Engineer: The target is a subtilisin inhibitor domain-containing protein from Thermomonosporaceae: MRGLRSATTLAMVAAALSVTAAPAALADSGRLTLGIRWHDTGVTETVTLSCDPVGGTHPDAADACADLAKADGDITRIPPANAVCVAVYEPVTAYASGTWNGRSVYFSKVCTNDACADVATGGNVFHF

The starting binder is an antibody Fv: VH: QVQLVQSGAEVKKPGSSVKVSCKASGYTFTRHFMHWVRQAPGQGLEWIGVIDIVRGRAAYNQKFKGRATITADKSTSTAYMELSSLRSEDTAVYYCAREYIGRSDYGGLFDVWGQGTLVTVSS VL: QIQLTQSPSSLSASVGDRVTITCSASSSVNYLYWYQQKPGKAPKAWIYKASNLVSGVPSRFSGSGSGTDYTLTISSLQPEDFATYYCQQAGSSSITFGGGTKVEIK

The predicted pose of the binder on its target:
């Protein structure tokens, strides 16, 4: 079980809006808020991710951006990593929202726990 | 080169606890899972549990729930397994083993093992 | 919890012999792995996903099987193949090992 990291579910709206109006030299290909919400406690952990240039609070932002670039922002197209996900049932919703190359993107998946969500989405985008 | 180096052999009395360490090198410690497996003298391999390093969450074989505690220290790239309320049947060699996680077909394989730590429980 | 039964528990064979070891699961498994262990040493990864050799494993080794019945075969036994071989299943809720097969060279 992870400890509490963030009580706040959204910084995404303010950060995404202010950056997407930036000068041409800072045009990014993606800006996402990524989160895990535990069903039993309601606790949410979130990170921000920007791509091209790489940035945000995501601890593995470069690898997450590489996966998103190959998938054109569609997390469902990222191949799962291989692992035996031997885990306790602690259901989560893994979610993402934001923009990729000017398009709105959204992802939501219920998983048996946070490690399984990470593995199922390729081991990078939700590796926090 | 990928390597797992474990702490040295220990002799313990019944009812005490032991904590075995496993220091990883040669790879990004938080990218893979770490398992603990034991082997009693002349016996087979028995899975104890696993830790998700990046998240610090462990899961256990039910036989060991309540007695085993698996942890990791990311700053030293070291995993730990502690077993409490020791009995003579806990005498075994204790191994750490990395579960490879990635998109290659090796997923789920315990591809790198530590050298083993003999724990002897005797009165 | 899935139980794995290996047969035989031990065997003696001559250099050059064909050796077959079986691993039977109490119910169907998703993936089956094999490990080689020599006395006093940690296990080594040997075969993954039933039939694929880990890099560096000699081609005289092979694996096959699906569902509940799996085999490891050594086509021409060599002196360095003296070891105990373990199968392992990896399921969604647990990891279990077979009891091992000790291969002795005459």
């Amino acid at each position: 079980m992870r400890g509490l990291r963030s009580a706040t579910t959204l910084a995404m709206v303010a950060a995404a809006l202010s950056v997407t109006a930036a000068p041409a030299a800072l045009a990014d290909s993606g800006r996402l808020t990524l989160g895990i919400r535990w069903h039993d406690t309601g606790v949410t952990e979130t990170v921000t991710l920007s791509c091209d240039p790489v940035g945000g609070t995501h601890p593995d932002a470069a690898d997450a951006c590489a996966d998103l670039a190959k998938a054109d922002g569609d997390i469902t197209r990222i191949p799962p990593a291989n692992a035996v996900c031997v885990a306790v049932y602690e259901p989560v919703t893994a979610y993402a929202s934001g923009t990729w190359n000017g398009r709105s993107v959204y992802f939501s998946k219920v998983c048996t726990n946070d490690a399984c969500a990470d593995v199922a989405t390729g081991g990078n985008v939700f590796h926090f | 080169q990928v390597q797992l180096v474990q702490s040295g052999a220990e002799v313990k009395k019944p009812g005490s606890s032991v904590k075995v360490s496993c220091k990883a090198s040669g790879y990004t410690f938080t990218r893979h899972f770490m398992h603990w497996v034991r082997q009693a003298p002349g016996q087979g391999l028995e899975w104890i549990g696993v830790i998700d390093i990046v998240r610090g969450r462990a899961a256990y074989n039910q036989k060991f729930k309540g007695r085993a505690t698996i942890t990791a220290d990311k700053s030293t790239s070291t995993a730990y397994m502690e077993l409490s309320s020791l009995r003579s049947e806990d005498t075994a060699v204790y191994y750490c083993a990395r579960e490879y996680i990635g998109r290659s077909d090796y997923g789920g394989l315990f591809d790198v093992w530590g050298q083993g730590t003999l724990v002897t429980v005797s009165s | 919890q899935i139980q794995l039964t290996q047969s035989p528990s031990s065997l003696s064979a001559s250099v050059g012999d064909r050796v077959t070891i079986t691993c039977s699961a109490s119910s169907s498994v998703n993936y089956l792995y094999w490990y080689q262990q020599k006395p006093g040493k940690a296990p080594k990864a040997w075969i993954y996903k039933a039939s694929n050799l880990v890099s560096g494993v000699p081609s005289r080794f092979s694996g096959s099987g699906s569902g509940t019945d799996y085999t490891l075969t050594i086509s021409s036994l060599q002196p360095e193949d003296f070891a105990t071989y373990y199968c392992q299943q990896a399921g969604s809720s647990s990891i279990t090992f077979g009891g091992g097969t000790k291969v002795e060279i005459k």

How does it sit, numbering sequentially along the target, heavy chain (HC) and light chain (LC)?

Analyst: All structures and binding changes here are computed, not measured in a lab. HC R31, R55, R57 and R103 face acidic target residues. The target's N82–V86 loop lies against HC CDR3, HC W47, LC A90 and LC I95, while HC T30, R31 and V54 meet target H127. Each round is compared with the parent, the best design so far.

Engineer: Estimate whether HC E99→F with LC S92→N improves, impairs or maintains binding.

Analyst: It likely impairs it greatly. HC E99 rests on target A83 and V84 and hydrogen-bonds to the V84 backbone, which a phenyl ring cannot do. LC S92 only grazes the target. The variant has no reliable pose, so blaming that bond is an inference.

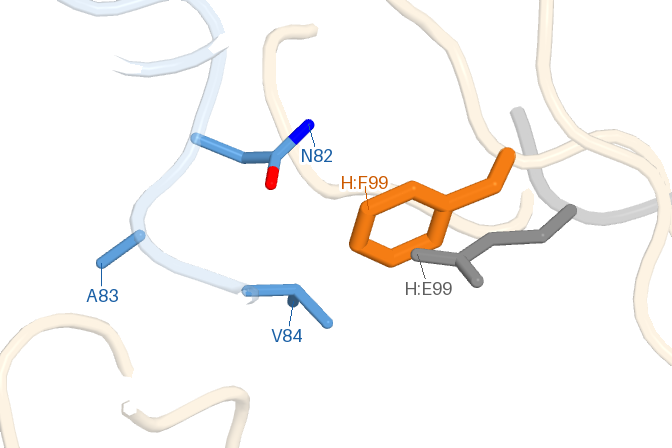
HC E99→F near target N82, A83 and V84, with the old side chain gray, the new one orange and target residues blue. Only one of the repeated predictions is pictured each time, with dashes for its possible hydrogen bonds; the description keeps to bonds found in a majority of the models.

Engineer: Summarise the consequence of HC A59→L with HC G102→T.

Analyst: Sharply reduced predicted binding. HC A59 brushes target V86 and A87, and HC G102 bonds backbone to backbone with target N82. Larger residues may crowd these spots or bend the loop, but the variant cannot be placed with confidence.

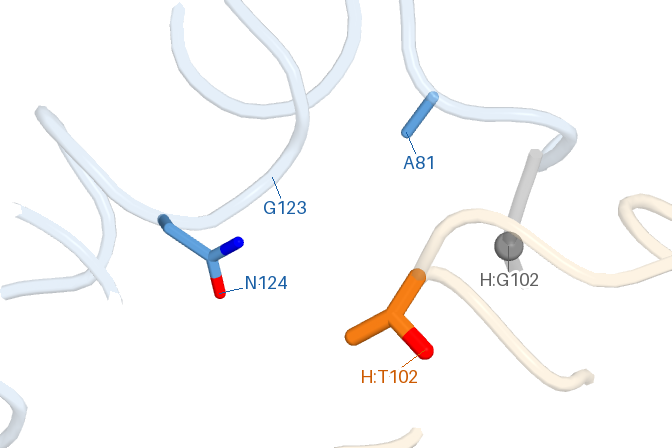
HC G102→T near target A81, G123 and N124.

Engineer: If we introduce HC G107→N and LC S94→V, should the binder improve?

Analyst: No, expect a steep decline, with no dependable pose. HC G107 only skims target N82 and A83, and LC S94 skims target V86, so contacts don't explain it. Loop shape may matter.

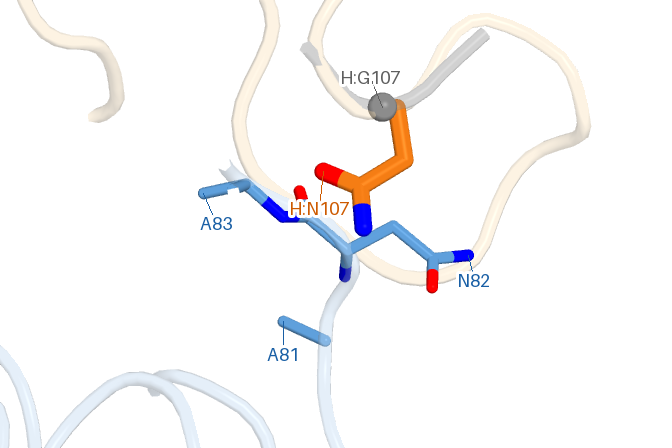
HC G107→N, laid onto the parent's pose, near target A81, N82 and A83.

Engineer: What's the verdict on HC R31→Q with HC R57→M?

Analyst: Unfavorable: much weaker predicted binding. HC R31 forms a salt bridge with target D60, and HC R57 with target E90 and D114. Neutral replacements plausibly forfeit that attraction, though the new arrangement is uncertain.

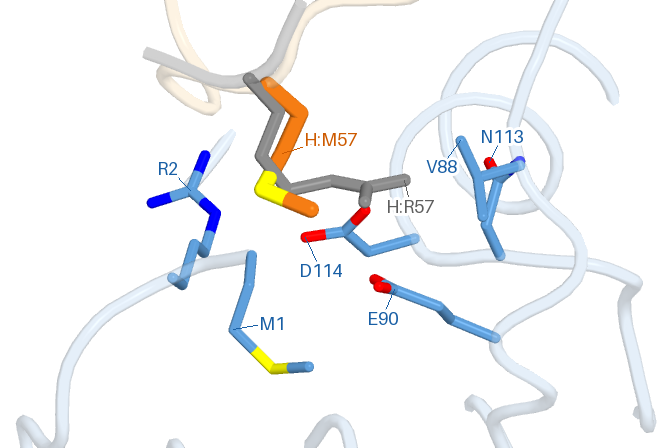
HC R57→M, laid onto the parent's pose, near target E90, N113 and D114.

Engineer: Should HC E99→Q with HC I101→L leave binding intact, or change it?

Analyst: Change it for the worse, by prediction, and no clear pose emerges. Both parent residues lie against target A83. Glutamine keeps glutamate's size but is a weaker hydrogen-bond acceptor, which may matter at the target's V84 backbone. The leucine's effect isn't separable here.

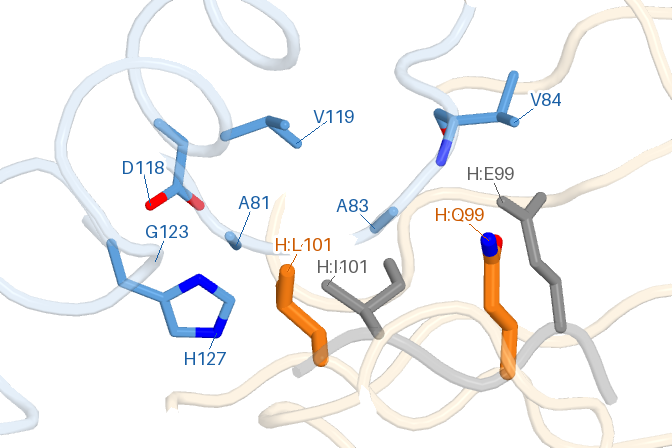
HC E99→Q and HC I101→L near target A83, V84 and G123.

Engineer: Estimate the effect of HC R31→K with LC S92→N.

Analyst: It likely improves binding, and both swaps enter the parent. HC K31 gives up arginine's contacts with target G123 and H127, keeps the N124 hydrogen bond, and pairs with D63 as well as D60. Its compact charged tip may fit these acids better. LC N92 only brushes target C85 and V86, and its presence here suggests HC E99→F drove the first round's decline.

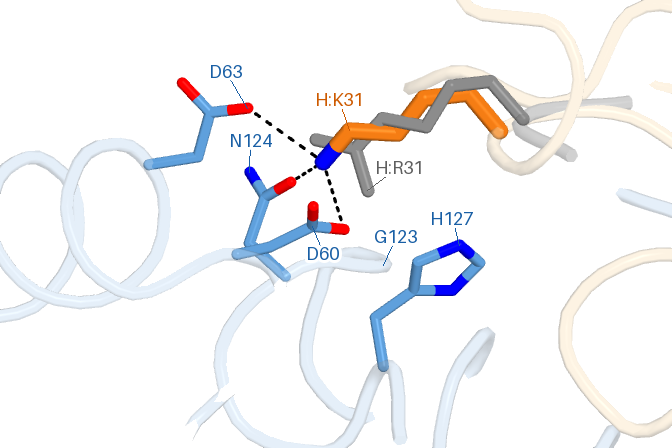
HC R31→K near target D60, D63 and N124.

Engineer: What is the consequence of HC R55→K with HC G102→S?

Analyst: Reduced predicted binding. HC K55 still lies against target D114 and D118 and bonds to the F126 and F128 backbone, but loses arginine's salt bridges. Arginine's broad head may span these acids better. HC S102 keeps the backbone bond to target N82, while HC R103 loses its bond to target G122.

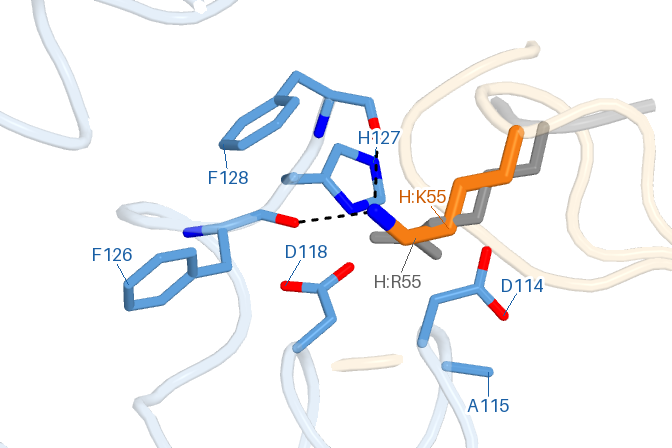
HC R55→K near target D114, D118 and F128.

Engineer: Would HC V54→H with HC R103→Q improve the binder?

Analyst: No, expect a decline. HC H54 keeps target H127 and adds F128. HC Q103, however, merely grazes target N82, where arginine paired with D67, bonded to the P79 and G122 backbone and leaned on A81. Those losses are the likelier cause.

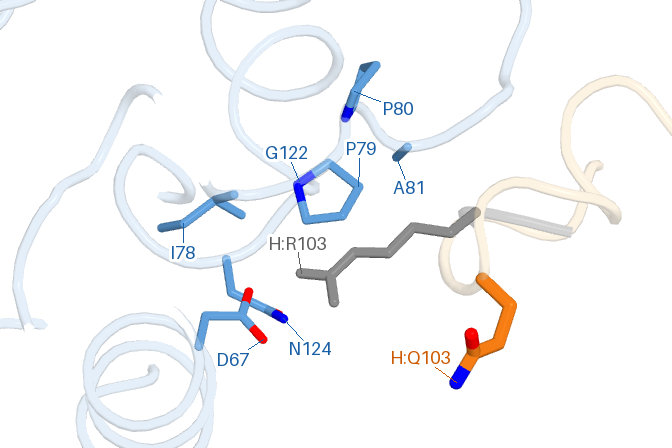
HC R103→Q near target D67, P79, A81 and G122.

Engineer: What's the verdict on HC R57→Y with LC I95→V?

Analyst: Unfavorable: far weaker modelled binding. Tyrosine cannot keep the salt bridge to target D114, and the shorter valine no longer reaches target V86. New contacts, HC G108 to target N82 and LC Y31 to target V84, apparently don't compensate.

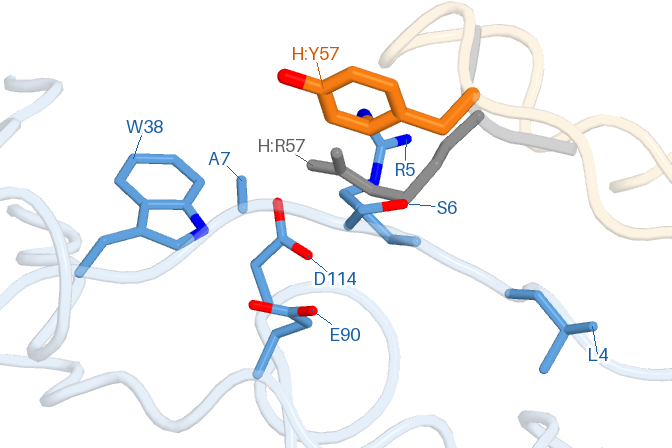
HC R57→Y near target W38, E90 and D114.

Engineer: Should I expect HC F33→Y with HC S104→L to change binding?

Analyst: Yes, expect a change for the worse. HC Y33, like phenylalanine, sits loosely by target V84 and A115. HC L104 gains a backbone bond to target N82, but LC I95 comes off target V86. That lost hydrophobic contact may contribute.

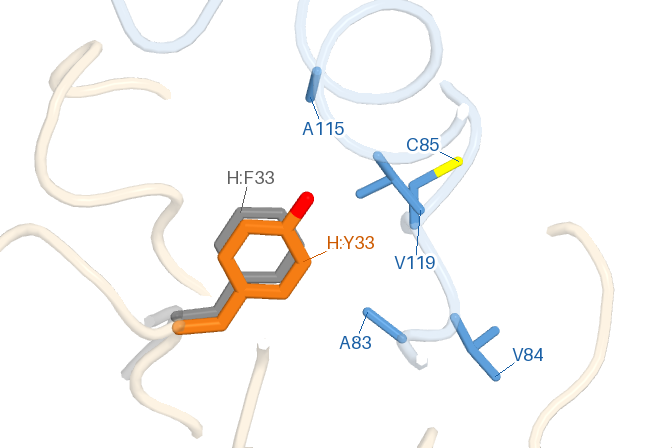
HC F33→Y near target V84, A115 and V119.

Engineer: Does HC F33→V with HC G102→Y improve, impair or maintain binding?

Analyst: It likely impairs it severely, leaving no trustworthy pose. Valine removes a ring lightly touching target A83, V84 and A115, while tyrosine adds bulk where glycine bonds to target N82. A cavity or crowding could be responsible.

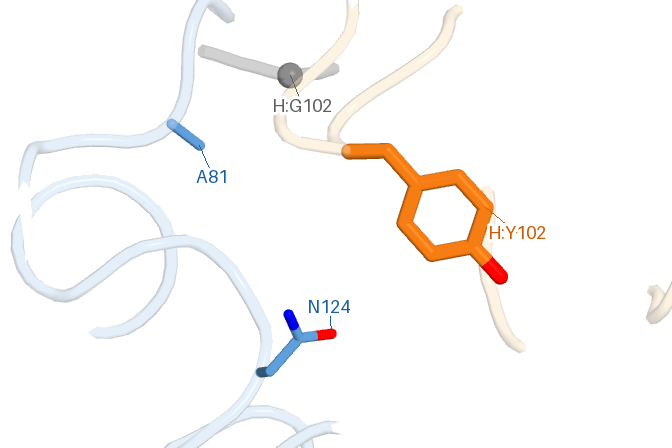
HC G102→Y near target A81 and N124.

Engineer: Summarise what HC R57→V with HC G107→Q does.

Analyst: Greatly reduced predicted binding, with the placement unresolved. Valine cannot replace arginine's salt bridge to target D114, and losing the glycine beside target N82 may strain the binder's loop. Either could explain it.

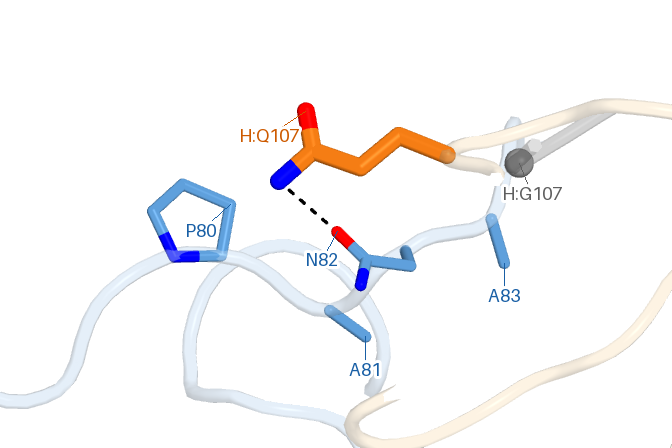
HC G107→Q near target A81, N82 and A83.

Engineer: If we introduce HC Y100→Q and LC S93→Y, should we expect improvement?

Analyst: No, expect no meaningful change, so the parent stays. Both positions remain peripheral, with HC Q100 by target A83 and LC Y93 by target V86 and A87. HC F33 gains contact with target V119 while HC R103 loses target D67 and G122, possibly offsetting effects.

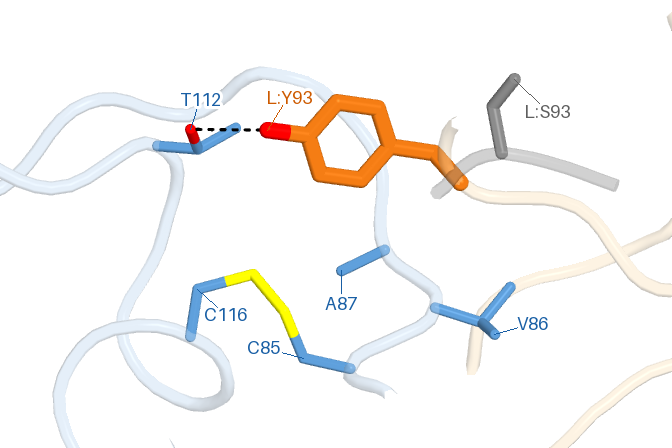
LC S93→Y near target C85, V86 and A87.

Engineer: What's the verdict on HC D52→Y with HC I101→L?

Analyst: Favorable: stronger predicted binding, and both are kept. HC D52 puts a negative charge near target D114. Tyrosine removes that likely repulsion, lies across target D114, A115 and D118, and hydrogen-bonds to D118, while HC R55 trades target D118 for W38. HC L101 keeps target A83 and adds G123, so the credit may be shared. Its inclusion also points to HC E99→Q as the fifth round's problem.

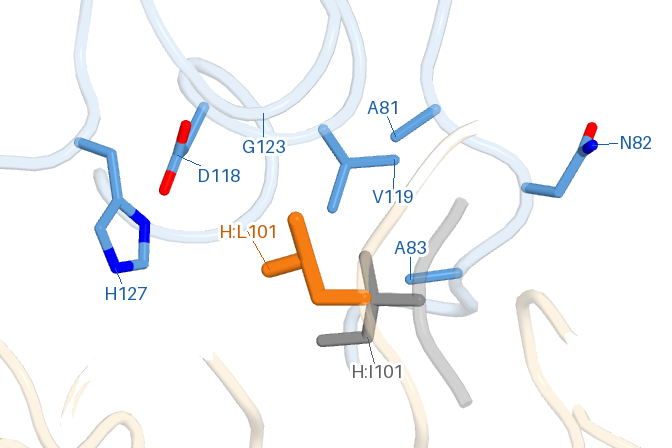
HC I101→L near target A83, G123 and H127.

Engineer: Should HC H32→Y with HC V54→L leave binding intact, or change it?

Analyst: Change it for the better, by prediction, and both carry forward. Their own contacts don't explain why: HC 32 has no stable target partner either way, and HC 54 stays on target H127 and F128. The loops may resettle, since HC L101 moves from target A83 to H127, HC R57 presses on target E90, and HC R103 on target A81. Hydrogen bonds from HC G102 to target N82 and HC R103 to target G122 are lost.

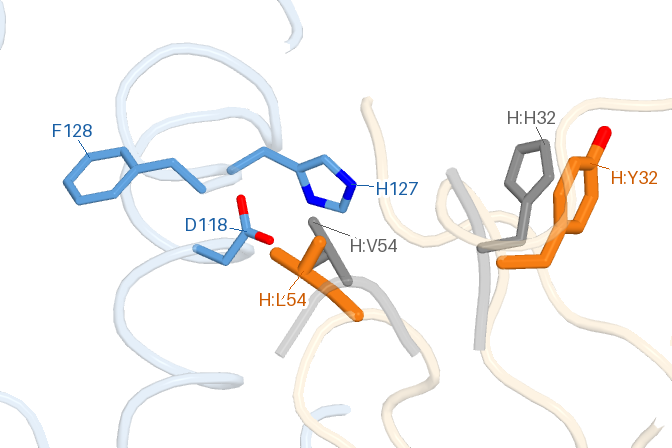
HC V54→L and HC H32→Y with target D118, H127 and F128.

Engineer: Estimate the effect of HC F33→P with HC G102→N.

Analyst: It likely impairs binding greatly, and no convincing pose remains. HC F33 now nestles against target A83, A115 and V119. Proline removes that aromatic surface and restricts the backbone. HC G102 makes only glancing contacts, so any cost of asparagine may lie in loop shape.

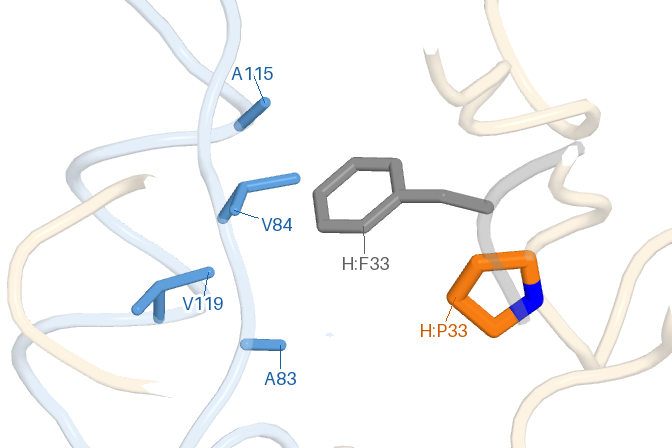
HC F33→P near target A83, A115 and V119.

Engineer: Which design is best overall?

Analyst: The one carrying HC R31→K, H32→Y, D52→Y, V54→L and I101→L, plus LC S92→N. It is predicted to bind far better than the start, with a confidently modelled interface: VH: QVQLVQSGAEVKKPGSSVKVSCKASGYTFTKYFMHWVRQAPGQGLEWIGVIYILRGRAAYNQKFKGRATITADKSTSTAYMELSSLRSEDTAVYYCAREYLGRSDYGGLFDVWGQGTLVTVSS VL: QIQLTQSPSSLSASVGDRVTITCSASSSVNYLYWYQQKPGKAPKAWIYKASNLVSGVPSRFSGSGSGTDYTLTISSLQPEDFATYYCQQAGNSSITFGGGTKVEIK

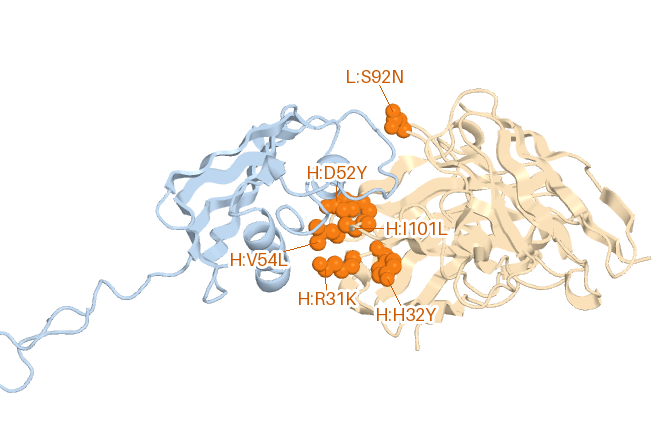
The whole final complex, with the target pale blue, the binder pale orange and side chains that differ from the start as orange spheres.

Engineer: What does this target want from a binder?

Analyst: The predictions favor positive side chains facing its acids: HC K31 at target D60 and D63, HC R55 at target D114, HC R57 at target E90 and D114, and HC R103 at target D67. Shape seems to count too, since lysine accompanies a gain at HC 31 and a loss at HC 55. Beside target D114 and D118, they favor a neutral, hydrogen-bonding aromatic at HC 52 over an acid.

They also favor hydrophobic cover: HC F33 on target A83, A115 and V119, HC L54 and L101 around target H127, HC W47, V50 and A59 around target V86, and LC A90 and I95 on target V84. The target loop's backbone is held at V84 by HC E99 and at A87 by the backbone of LC N92.

They disfavor neutralizing the interface arginines, replacing HC E99 or F33, shortening LC I95, or adding side chains at HC G102 and G107. Every swap comes paired with another, so each single-position preference remains an inference.